Exploring a minibinder for Pneumocystis prefoldin alpha

The starting design is a 63-residue minibinder that lays two helices against the alpha subunit of prefoldin from Pneumocystis. Binding and structures alike are predicted by computation here, and nothing is measured.

Target sequence: MAYIYNEEKINNFKVNSISKDGYVEIEKYKLFITNILQPKLQLLIKEREQLDKTLLEYFKLKSHILQIQNEQLDQIKVMIDIGSSFYVQSKITDTSKVIVSLDCGEIYIEMTHNEALQFIDKKEDILKKRAEMKSNSINKIRAHIFLIHINFETLRKSLA

Starting binder: NDDEEEEAIKIPVIPFLIIVLRIVIKILINSPDPKIRKRARRLIKRLIRQIRRLIREIEKQMQ

Predicted starting complex, target first:
Amino acid sequence: MAYIYNEEKINNFKVNSISKDGYVEIEKYKLFITNILQPKLQLLIKEREQLDKTLLEYFKLKSHILQIQNEQLDQIKVMIDIGSSFYVQSKITDTSKVIVSLDCGEIYIEMTHNEALQFIDKKEDILKKRAEMKSNSINKIRAHIFLIHINFETLRKSLA
Amino acid sequence: NDDEEEEAIKIPVIPFLIIVLRIVIKILINSPDPKIRKRARRLIKRLIRQIRRLIREIEKQMQ
């Protein structure tokens, strides 16, 4: 007890009094991570996942159009899912055209196969750029959380 | 909305690192233990590199 008291008193007086305001100041960054960065990170991850899901649906539609084109199908029954789990069964007596749902889900436009493929390519480009922007934001937030964490650990471990 | 998101993310990390740097400099000046002073000098170098990297990232975004 006495020997611990003397050593701790001397070290605590000099180190704690000098860095105490800084320690209090950096502790609020733990709450910043928990209350601001982590929720924002989770939201961005969910938005990125939705973009990936939409891209997969466009890829599937593109694959179906190419298959119809290559096989020169005269008459087919088609189930089209362009997102939001909406399906339309139709009998197509003219396989040179397809019906495409726009992003709003309320408007359907008849297109030739080449028009639909061009529309899909443009939508994929827009969505891929948006997904890349989300990935960059996610990576930046993760890097900031890591940087704050590693400096907390260094202060705790290396300078104790 | 993207602009607000970007500003919120950038601002807190550099001030945090400056606070940590200030703490470590005070430890370097005031510690009687040479092992702690050696660790503090190494950490100061690392912190300066981290701050310079973040400043370069901000400058790249402004260009």
């Amino acid at each position: 007890m006495a020997y611990i008291y003397n050593e701790e008193k001397i070290n605590n007086f000099k180190v704690n009094s000098i860095s105490k305001d800084g320690y209090v100041e950096i502790e609020k960054y733990k709450l910043f991570i928990t209350n601001i960065l982590q929720p924002k990170l989770q939201l961005l991850i969910k938005e990125r996942e939705q973009l990936d899901k939409t891209l997969l649906e466009y890829f599937k539609l593109k694959s179906h159009i190419l298959q119809i084109q290559n096989e020169q199908l005269d008459q087919i029954k088609v189930m089209i899912d362009i997102g939001s789990s909406f399906y339309v069964q139709s009998k197509i007596t003219d396989t040179s055209k397809v019906i495409v749902s726009l992003d709003c889900g309320e408007i359907y436009i008849e297109m030739t196969h080449n028009e639909a493929l061009q529309f899909i390519d443009k939508k994929e480009d827009i969505l891929k750029k948006r997904a890349e922007m989300k990935s960059n934001s996610i990576n930046k937030i993760r890097a900031h959380i890591f940087l704050i964490h590693i400096n907390f650990e260094t202060l705790r471990k290396s300078l104790a | 909305n993207d602009d607000e998101e970007e500003e919120a993310i950038k601002i807190p990390v550099i001030p945090f690192l400056i606070i940590v740097l200030r703490i470590v400099i005070k430890i370097l000046i005031n510690s009687p233990d040479p092992k702690i002073r050696k660790r503090a000098r190494r950490l100061i170098k690392r912190l300066i590199r981290q701050i310079r990297r973040l400043i370069r990232e901000i400058e790249k975004q402004m260009q």

The binder's first helix runs along a helical surface of the target. Its Phe16 sits among target Ile26, Tyr29, Ile148, Asn151 and Phe152, with Ile9, Pro12, Val13, Ile19 and Val20 making contact on either side. From the second helix, Arg39, Arg46 and Gln50 hydrogen-bond to the target's Ser158 backbone, Thr154 and Asn151, respectively. Each candidate changes the binder and is compared with the working design, the best one so far.

1. Binder Val13, in the first helix, rests against target His144. Is predicted binding lost with V13L? Result: No, it's preserved. Leucine also reaches target Leu147 and Ile148, but binder Gln50 loses its hydrogen bond to Asn151. The gain and loss may cancel, and the starting design stays.

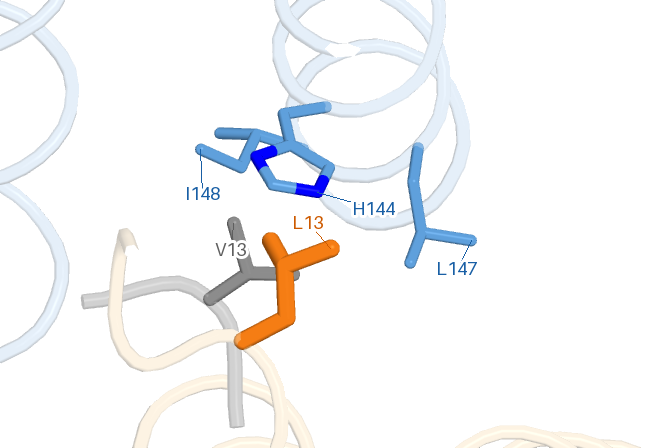
V13L beside target His144, Leu147 and Ile148, with the old side chain gray, the new one orange and target residues blue. Only one of the repeated predictions is pictured each time, with dashes for its possible hydrogen bonds; some don't hold up in repeat predictions, and the text doesn't count them.

2. Along the first helix, Pro12 touches target Phe32 and makes a backbone hydrogen bond to Tyr29, Leu17 touches Leu147, and Ile19 meets Gly22, Glu25 and Ile26. Is P12V/L17V/I19F predicted to be enhancing, neutral or detrimental? Result: Enhancing. Val12 keeps proline's contacts, Val17 only grazes Asn151, and Phe19 lies over Gly22 and Glu25. The binder shifts, giving up some packing, while its Glu5 gains a salt bridge to target Lys40 and its Glu6 reaches Lys140 and hydrogen-bonds to His144. Those polar links may explain the gain, though no single change can take credit. This becomes the working design.

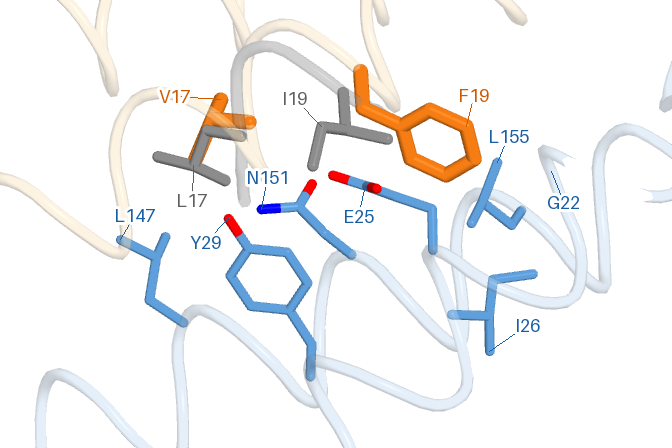
I19F and L17V, with target residues including Gly22, Glu25, Ile26, Leu147 and Asn151.

3. Binder Lys10 leans on target His144, while second-helix Arg39 and Arg53 just brush Lys157 and Leu147. Which direction does predicted binding move with K10L/R39Q/R53E? Result: Nowhere; it stays about flat. Leu10 hardly meets His144, and Gln39 and Glu53 find no lasting partner. Binder Val12 loses its bond to Tyr29, and Val13 leaves Ile148. A flat total could hide opposing effects. None of these changes is kept.

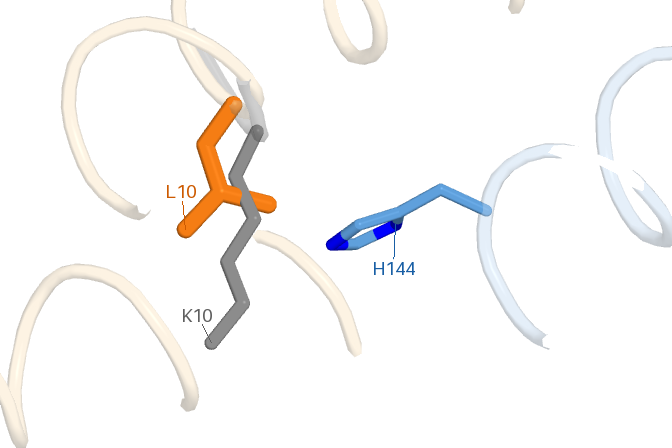
K10L next to target His144.

4. Binder Phe16 nestles among target Tyr29, Ile148, Asn151 and Phe152, Phe19 covers Gly22 and Glu25, and Lys26 skims Ser17. Does modelled binding suffer with F16L/F19M/K26R? Result: Yes, it declines. Leu16 no longer reaches Phe152, Met19 holds only Glu25, and binder Val20 comes off Leu155. New contacts from Arg26 to target Ile18 and Val13 to Leu147 do not compensate. Losing the aromatic rings is a plausible cause, though the effects cannot be separated. The working design stands.

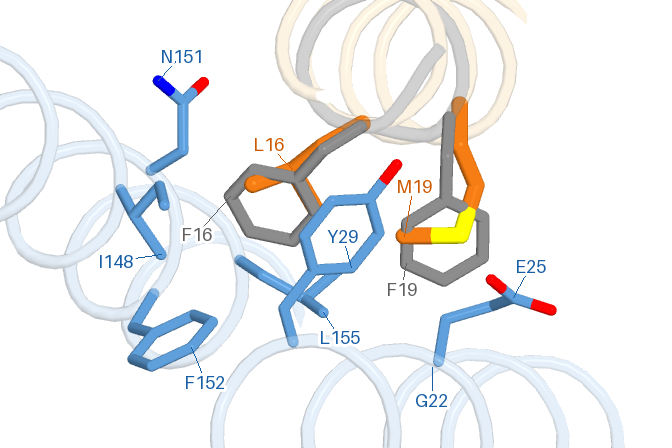
F16L and F19M, with target residues including Gly22, Glu25, Tyr29, Ile148 and Phe152.

5. Binder Glu5 pairs with target Lys40, Phe16 occupies its pocket by Tyr29 and Phe152, and Lys26 lies lightly on Ser17. How would you classify the expected effect of E5Q/F16V/K26R on affinity? Result: Strongly detrimental. No reliable bound arrangement emerges, so the candidate is dropped. Glutamine lacks the charge for a salt bridge and valine is much smaller than phenylalanine, and either could contribute.

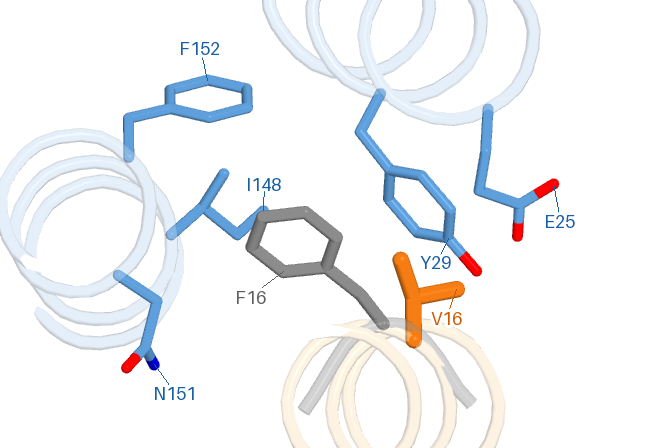
F16V overlaid on the earlier design's pose, near target Glu25, Tyr29, Ile148, Asn151 and Phe152.

6. The ring of binder Phe19 lies across target Gly22 and Glu25. Which way does computed binding go with F19E? Result: Sharply downward. The binder has no dependable placement, and Phe19 stays. The change swaps a broad nonpolar face for a negative charge beside Glu25, so repulsion and lost packing are both likely costs.

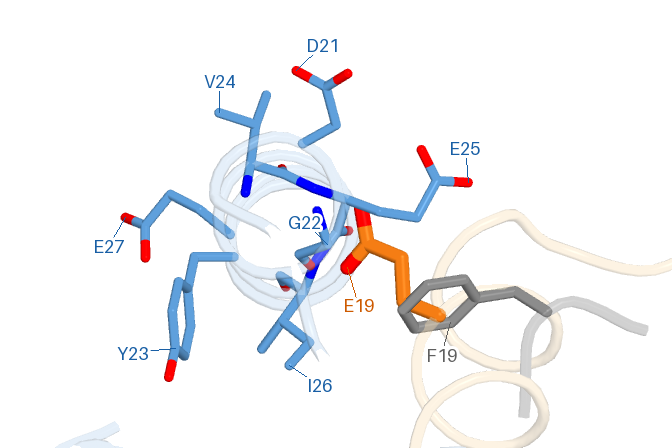
F19E set onto the earlier design's pose, near target Asp21, Gly22, Glu25 and Ile26.

7. Leu47, in the binder's second helix, makes only glancing contact with target Asn151. Is predicted binding lost with L47F? Result: Yes, it falls steeply. The model cannot place the binder with confidence. So faint an original contact does not explain this, although a rigid ring might crowd the interface or the binder's own helices. Leucine is retained.

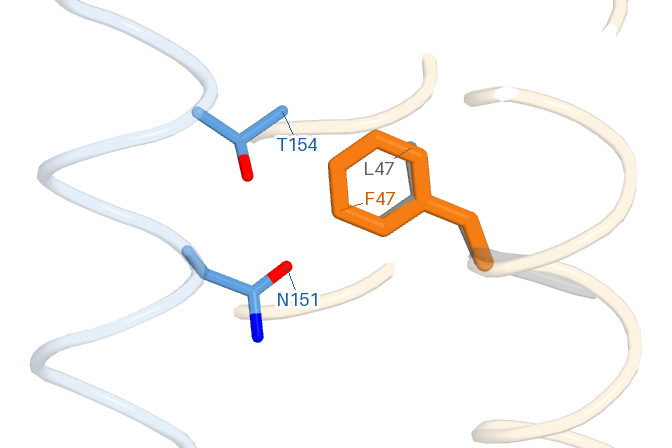
L47F near target Asn151 and Thr154.

8. Binder Phe19, over target Gly22 and Glu25, now loses its side chain altogether. Is F19G enhancing, neutral or detrimental to predicted affinity? Result: Heavily detrimental. No trustworthy complex forms, and the change is discarded. Glycine adds no charge, so repulsion is not needed to upset this site. Lost packing probably matters, as may glycine's tendency to loosen a helix.

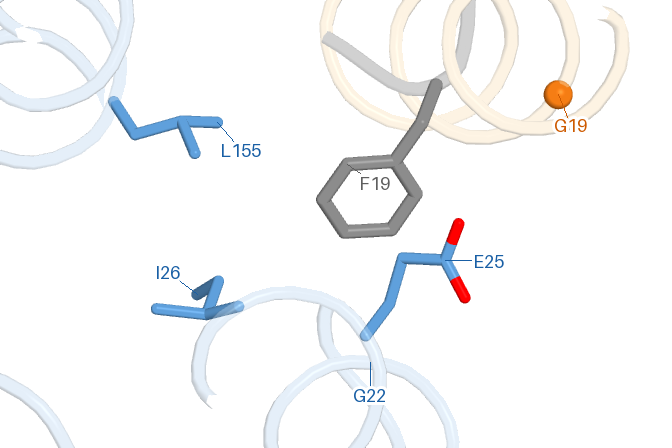
F19G superimposed on the earlier design's pose, with target Gly22, Glu25, Ile26 and Leu155.

9. Binder Val12 touches target Phe32, and its backbone hydrogen-bonds to Tyr29. Which direction does modelled binding take with V12H? Result: Downward. Histidine keeps both interactions, so the contacts offer no explanation. A small nonpolar residue may simply suit this aromatic patch better than a polar ring. Valine remains.

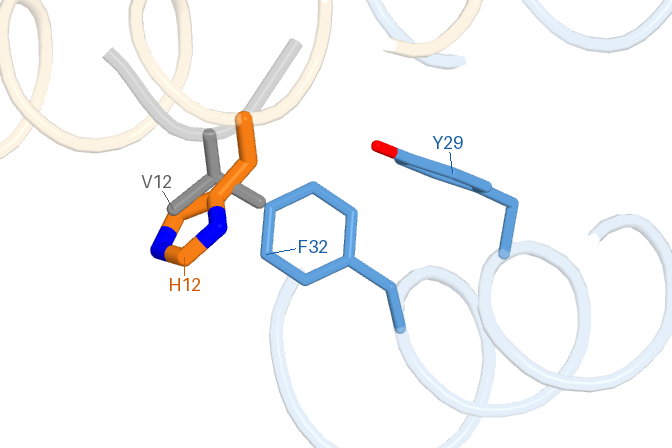
V12H beside target Tyr29 and Phe32.

10. Binder Phe16 sits against target Tyr29, Ile148, Asn151 and Phe152. Is binding predicted to weaken with F16W? Result: Yes, by a wide margin. Tryptophan keeps those neighbors, adds Ile26 and hydrogen-bonds to the Ile148 backbone, while binder Val13 gains His144. The extra contacts do not account for the decline, though the larger ring may fit only with strain. Phe16 stays.

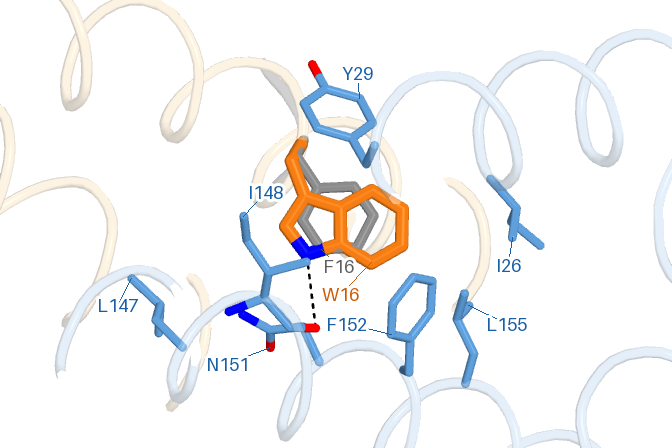
F16W among target residues including Ile26, Tyr29, Ile148, Asn151 and Phe152.

11. Near the start of the first helix, binder Glu6 touches target Lys140 and hydrogen-bonds to His144. How does E6P rate for computed affinity: enhancing, neutral or detrimental? Result: Markedly detrimental. Proline still touches Lys140, and binder Val13 picks up His144, but the hydrogen bond is gone. That loss, perhaps with a distorted helix, is the likely cause. The change is rejected.

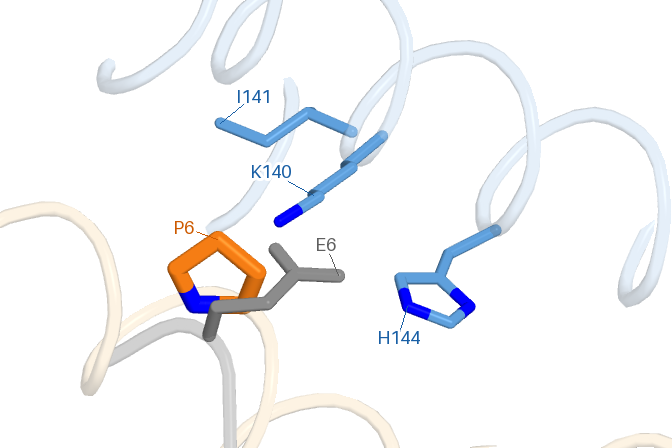
E6P with target Lys140, Ile141 and His144.

12. Binder Lys10 lies against target His144. Where does predicted binding move with K10L by itself? Result: Upward. Leucine settles on His144 and binder Glu6 now presses against it too, although Val12 loses its bond to Tyr29 and Val13 leaves Ile148. A nonpolar side chain may cover the histidine ring better than lysine does. In candidate 3, the accompanying arginine changes may have masked this benefit. K10L joins the working design.

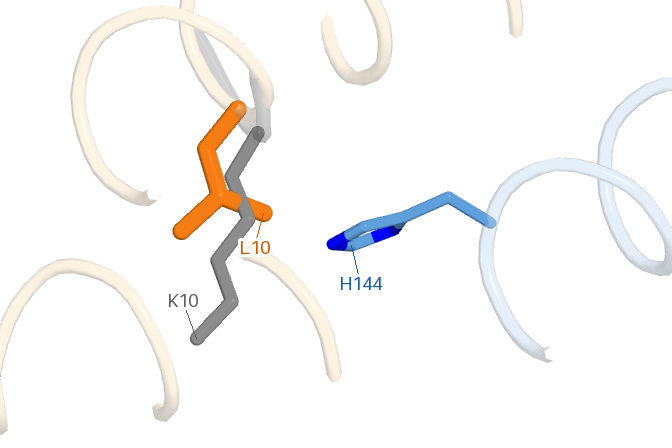
K10L against target His144.

13. From the second helix, binder Gln50 touches target Leu147 and hydrogen-bonds to Asn151. Is expected binding lost with Q50M? Result: Yes, it weakens. Methionine makes no consistent contact. Binder Val12 and Val13 recover the interactions they just lost, but Phe19, Arg39 and Leu43 lose their current links to target Ile26, Lys157 and Thr154. The glutamine amide probably helps seat the second helix, and it is kept.

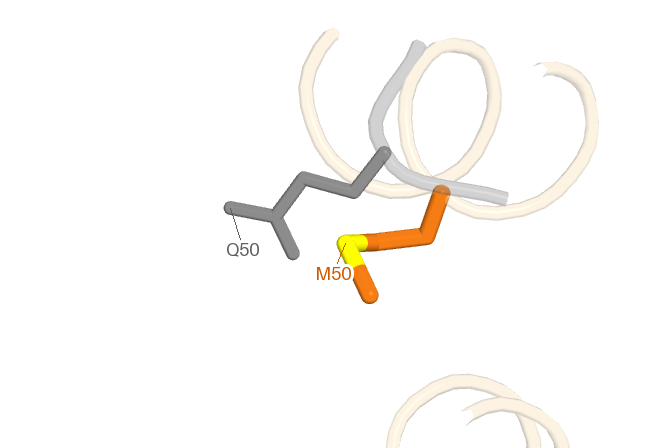
Q50M, with the old binder laid onto the new pose and no target residue near enough to draw.

14. Binder Glu5 forms a salt bridge with target Lys40, Glu6 hydrogen-bonds to His144, and Phe19 meets Gly22, Glu25 and Ile26. How would you classify E5Q/E6W/F19L for predicted affinity? Result: Severely detrimental. No convincing bound structure appears. Both glutamates and an aromatic ring disappear together, so the damage cannot be assigned to any one. The working design is unchanged.

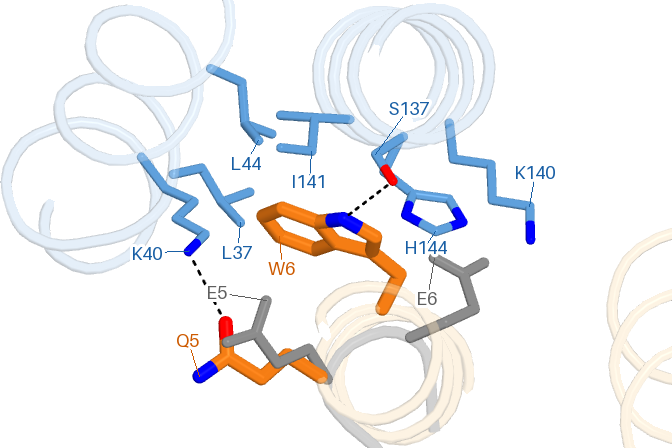
E6W and E5Q, with target residues including Leu37, Lys40, Lys140 and His144.

15. In the working design, binder Arg39 hydrogen-bonds to the backbone of target Lys157. Which direction does computed binding move with R39I? Result: Far downward. Isoleucine finds no steady partner, and binder Leu43 and Arg46 both let go of Thr154. Phe19 also leaves Ile26, while Val12 and Val13 regain Tyr29 and Ile148 interactions. A long polar side chain seems to tether this end of the helix. Candidate 3 tolerated glutamine here, but alongside other changes and when Arg39 was hardly engaged. Arginine stays.

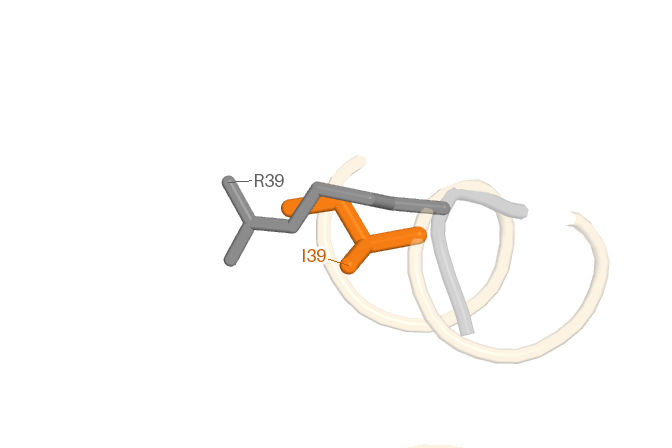
R39I, with the old binder placed on the new pose and no target residue within drawing range.

16. Binder Ile27, late in the first helix, rests on target Ser158. Does I27L cost any predicted binding? Result: No, it's roughly preserved. Leucine only brushes Ser158. Binder Val12 regains its Tyr29 bond, while Phe19 loses Ile26 and Arg39 loses its Lys157 bond, so that bond alone cannot explain the previous result. This edge position appears to accept either similar side chain, and Ile27 is retained.

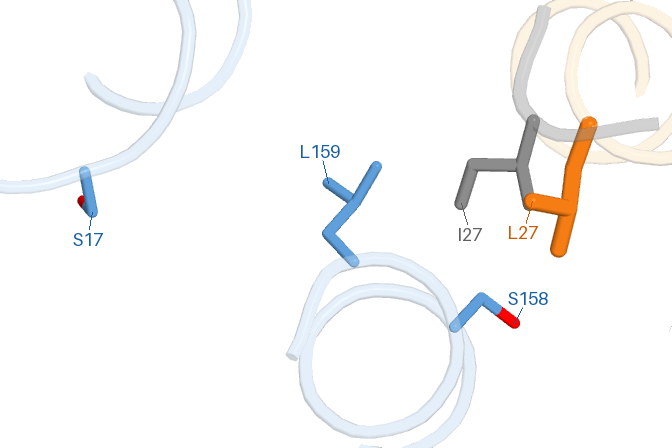
I27L near target Ser17, Ser158 and Leu159.

17. Binder Leu43, in the second helix, sits against target Thr154. Is L43F expected to be enhancing, neutral or detrimental? Result: Enhancing. Phenylalanine keeps Thr154 and extends to Lys157, with no other contacts changing. The ring probably gains by covering more surface, including the lysine's hydrocarbon stem. L43F enters the working design.

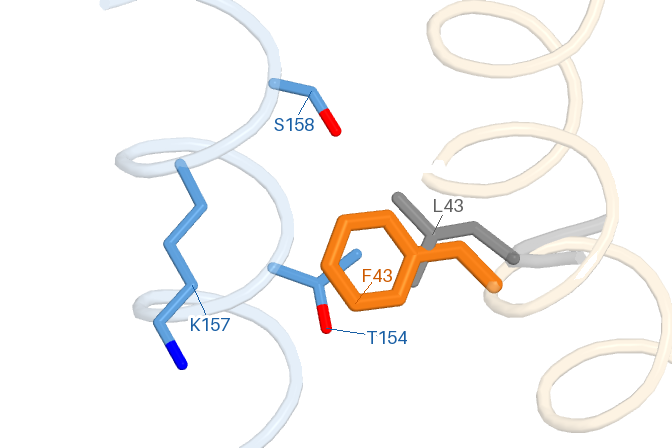
L43F with target Thr154, Lys157 and Ser158.

18. With Phe43 in place, binder Ile27 still touches target Ser158. Which way does predicted binding move with I27L now? Result: Nowhere; it stays essentially level. Leucine holds the Ser158 contact and nothing else shifts, again suggesting that the two isomers serve equally well here. Isoleucine remains.

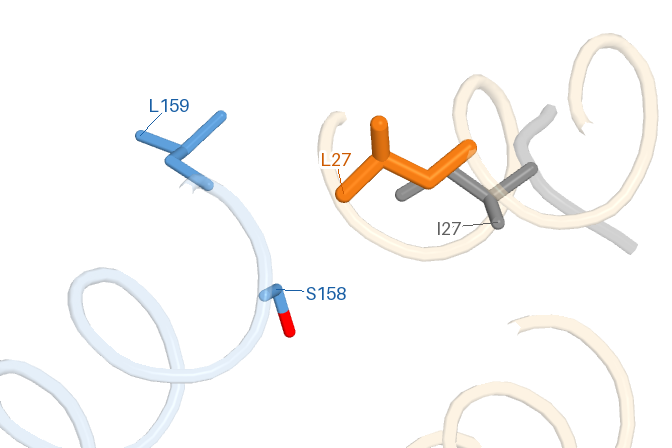
I27L beside target Ser158 and Leu159.

19. Arg22, in the binder's first helix, has no persistent contact with the target. Is modelled binding lost with R22A? Result: Yes, it drops drastically. The binder no longer has a credible position on the target. Interface contacts cannot explain this, though the arginine might support the binder's fold or charge balance. Arg22 is kept.

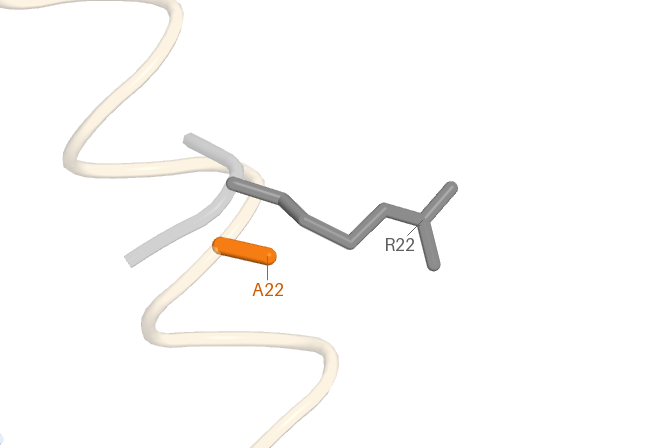
R22A mapped onto the earlier design's pose, with no target residue close enough to show.

The best design overall is candidate 17, which carries K10L/P12V/L17V/I19F/L43F. Its interface is modelled with confidence, and it is predicted to bind far better than the starting design.

Final binder: NDDEEEEAILIVVIPFVIFVLRIVIKILINSPDPKIRKRARRFIKRLIRQIRRLIREIEKQMQ

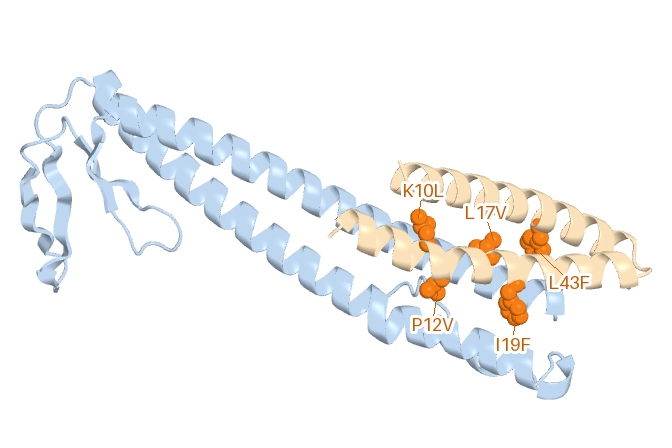
The whole final complex, with the target pale blue, the binder pale orange and side chains that differ from the start as orange spheres.

What does this target want? The predictions favor a nonpolar stripe along the binder's first helix, centered on Phe16 in the pocket around target Tyr29, Ile148 and Phe152, with Phe19 over Glu25 and Ile26. Small Val12 suits target Phe32, and Leu10 suits His144. Binder Ile9, Val20 and Ile23 extend the stripe, though none is tested by a change, while positions 13 and 27 tolerate leucine. At the helix's start, the models favor Glu5 facing target Lys40 and Glu6 bonded to His144.

On the second helix, the predictions favor Phe43 across target Thr154 and Lys157, flanked by long polar side chains: Arg39 to the Lys157 backbone, Arg46 to Thr154 and Gln50 to Asn151. They disfavor tryptophan at 16, glutamate or glycine at 19, histidine at 12, proline at 6, phenylalanine at 47, isoleucine at 39 and methionine at 50. Smaller residues at 16 also fare poorly, though only in combination with other changes. They favor keeping Arg22 as well, even though it makes no steady contact with the target.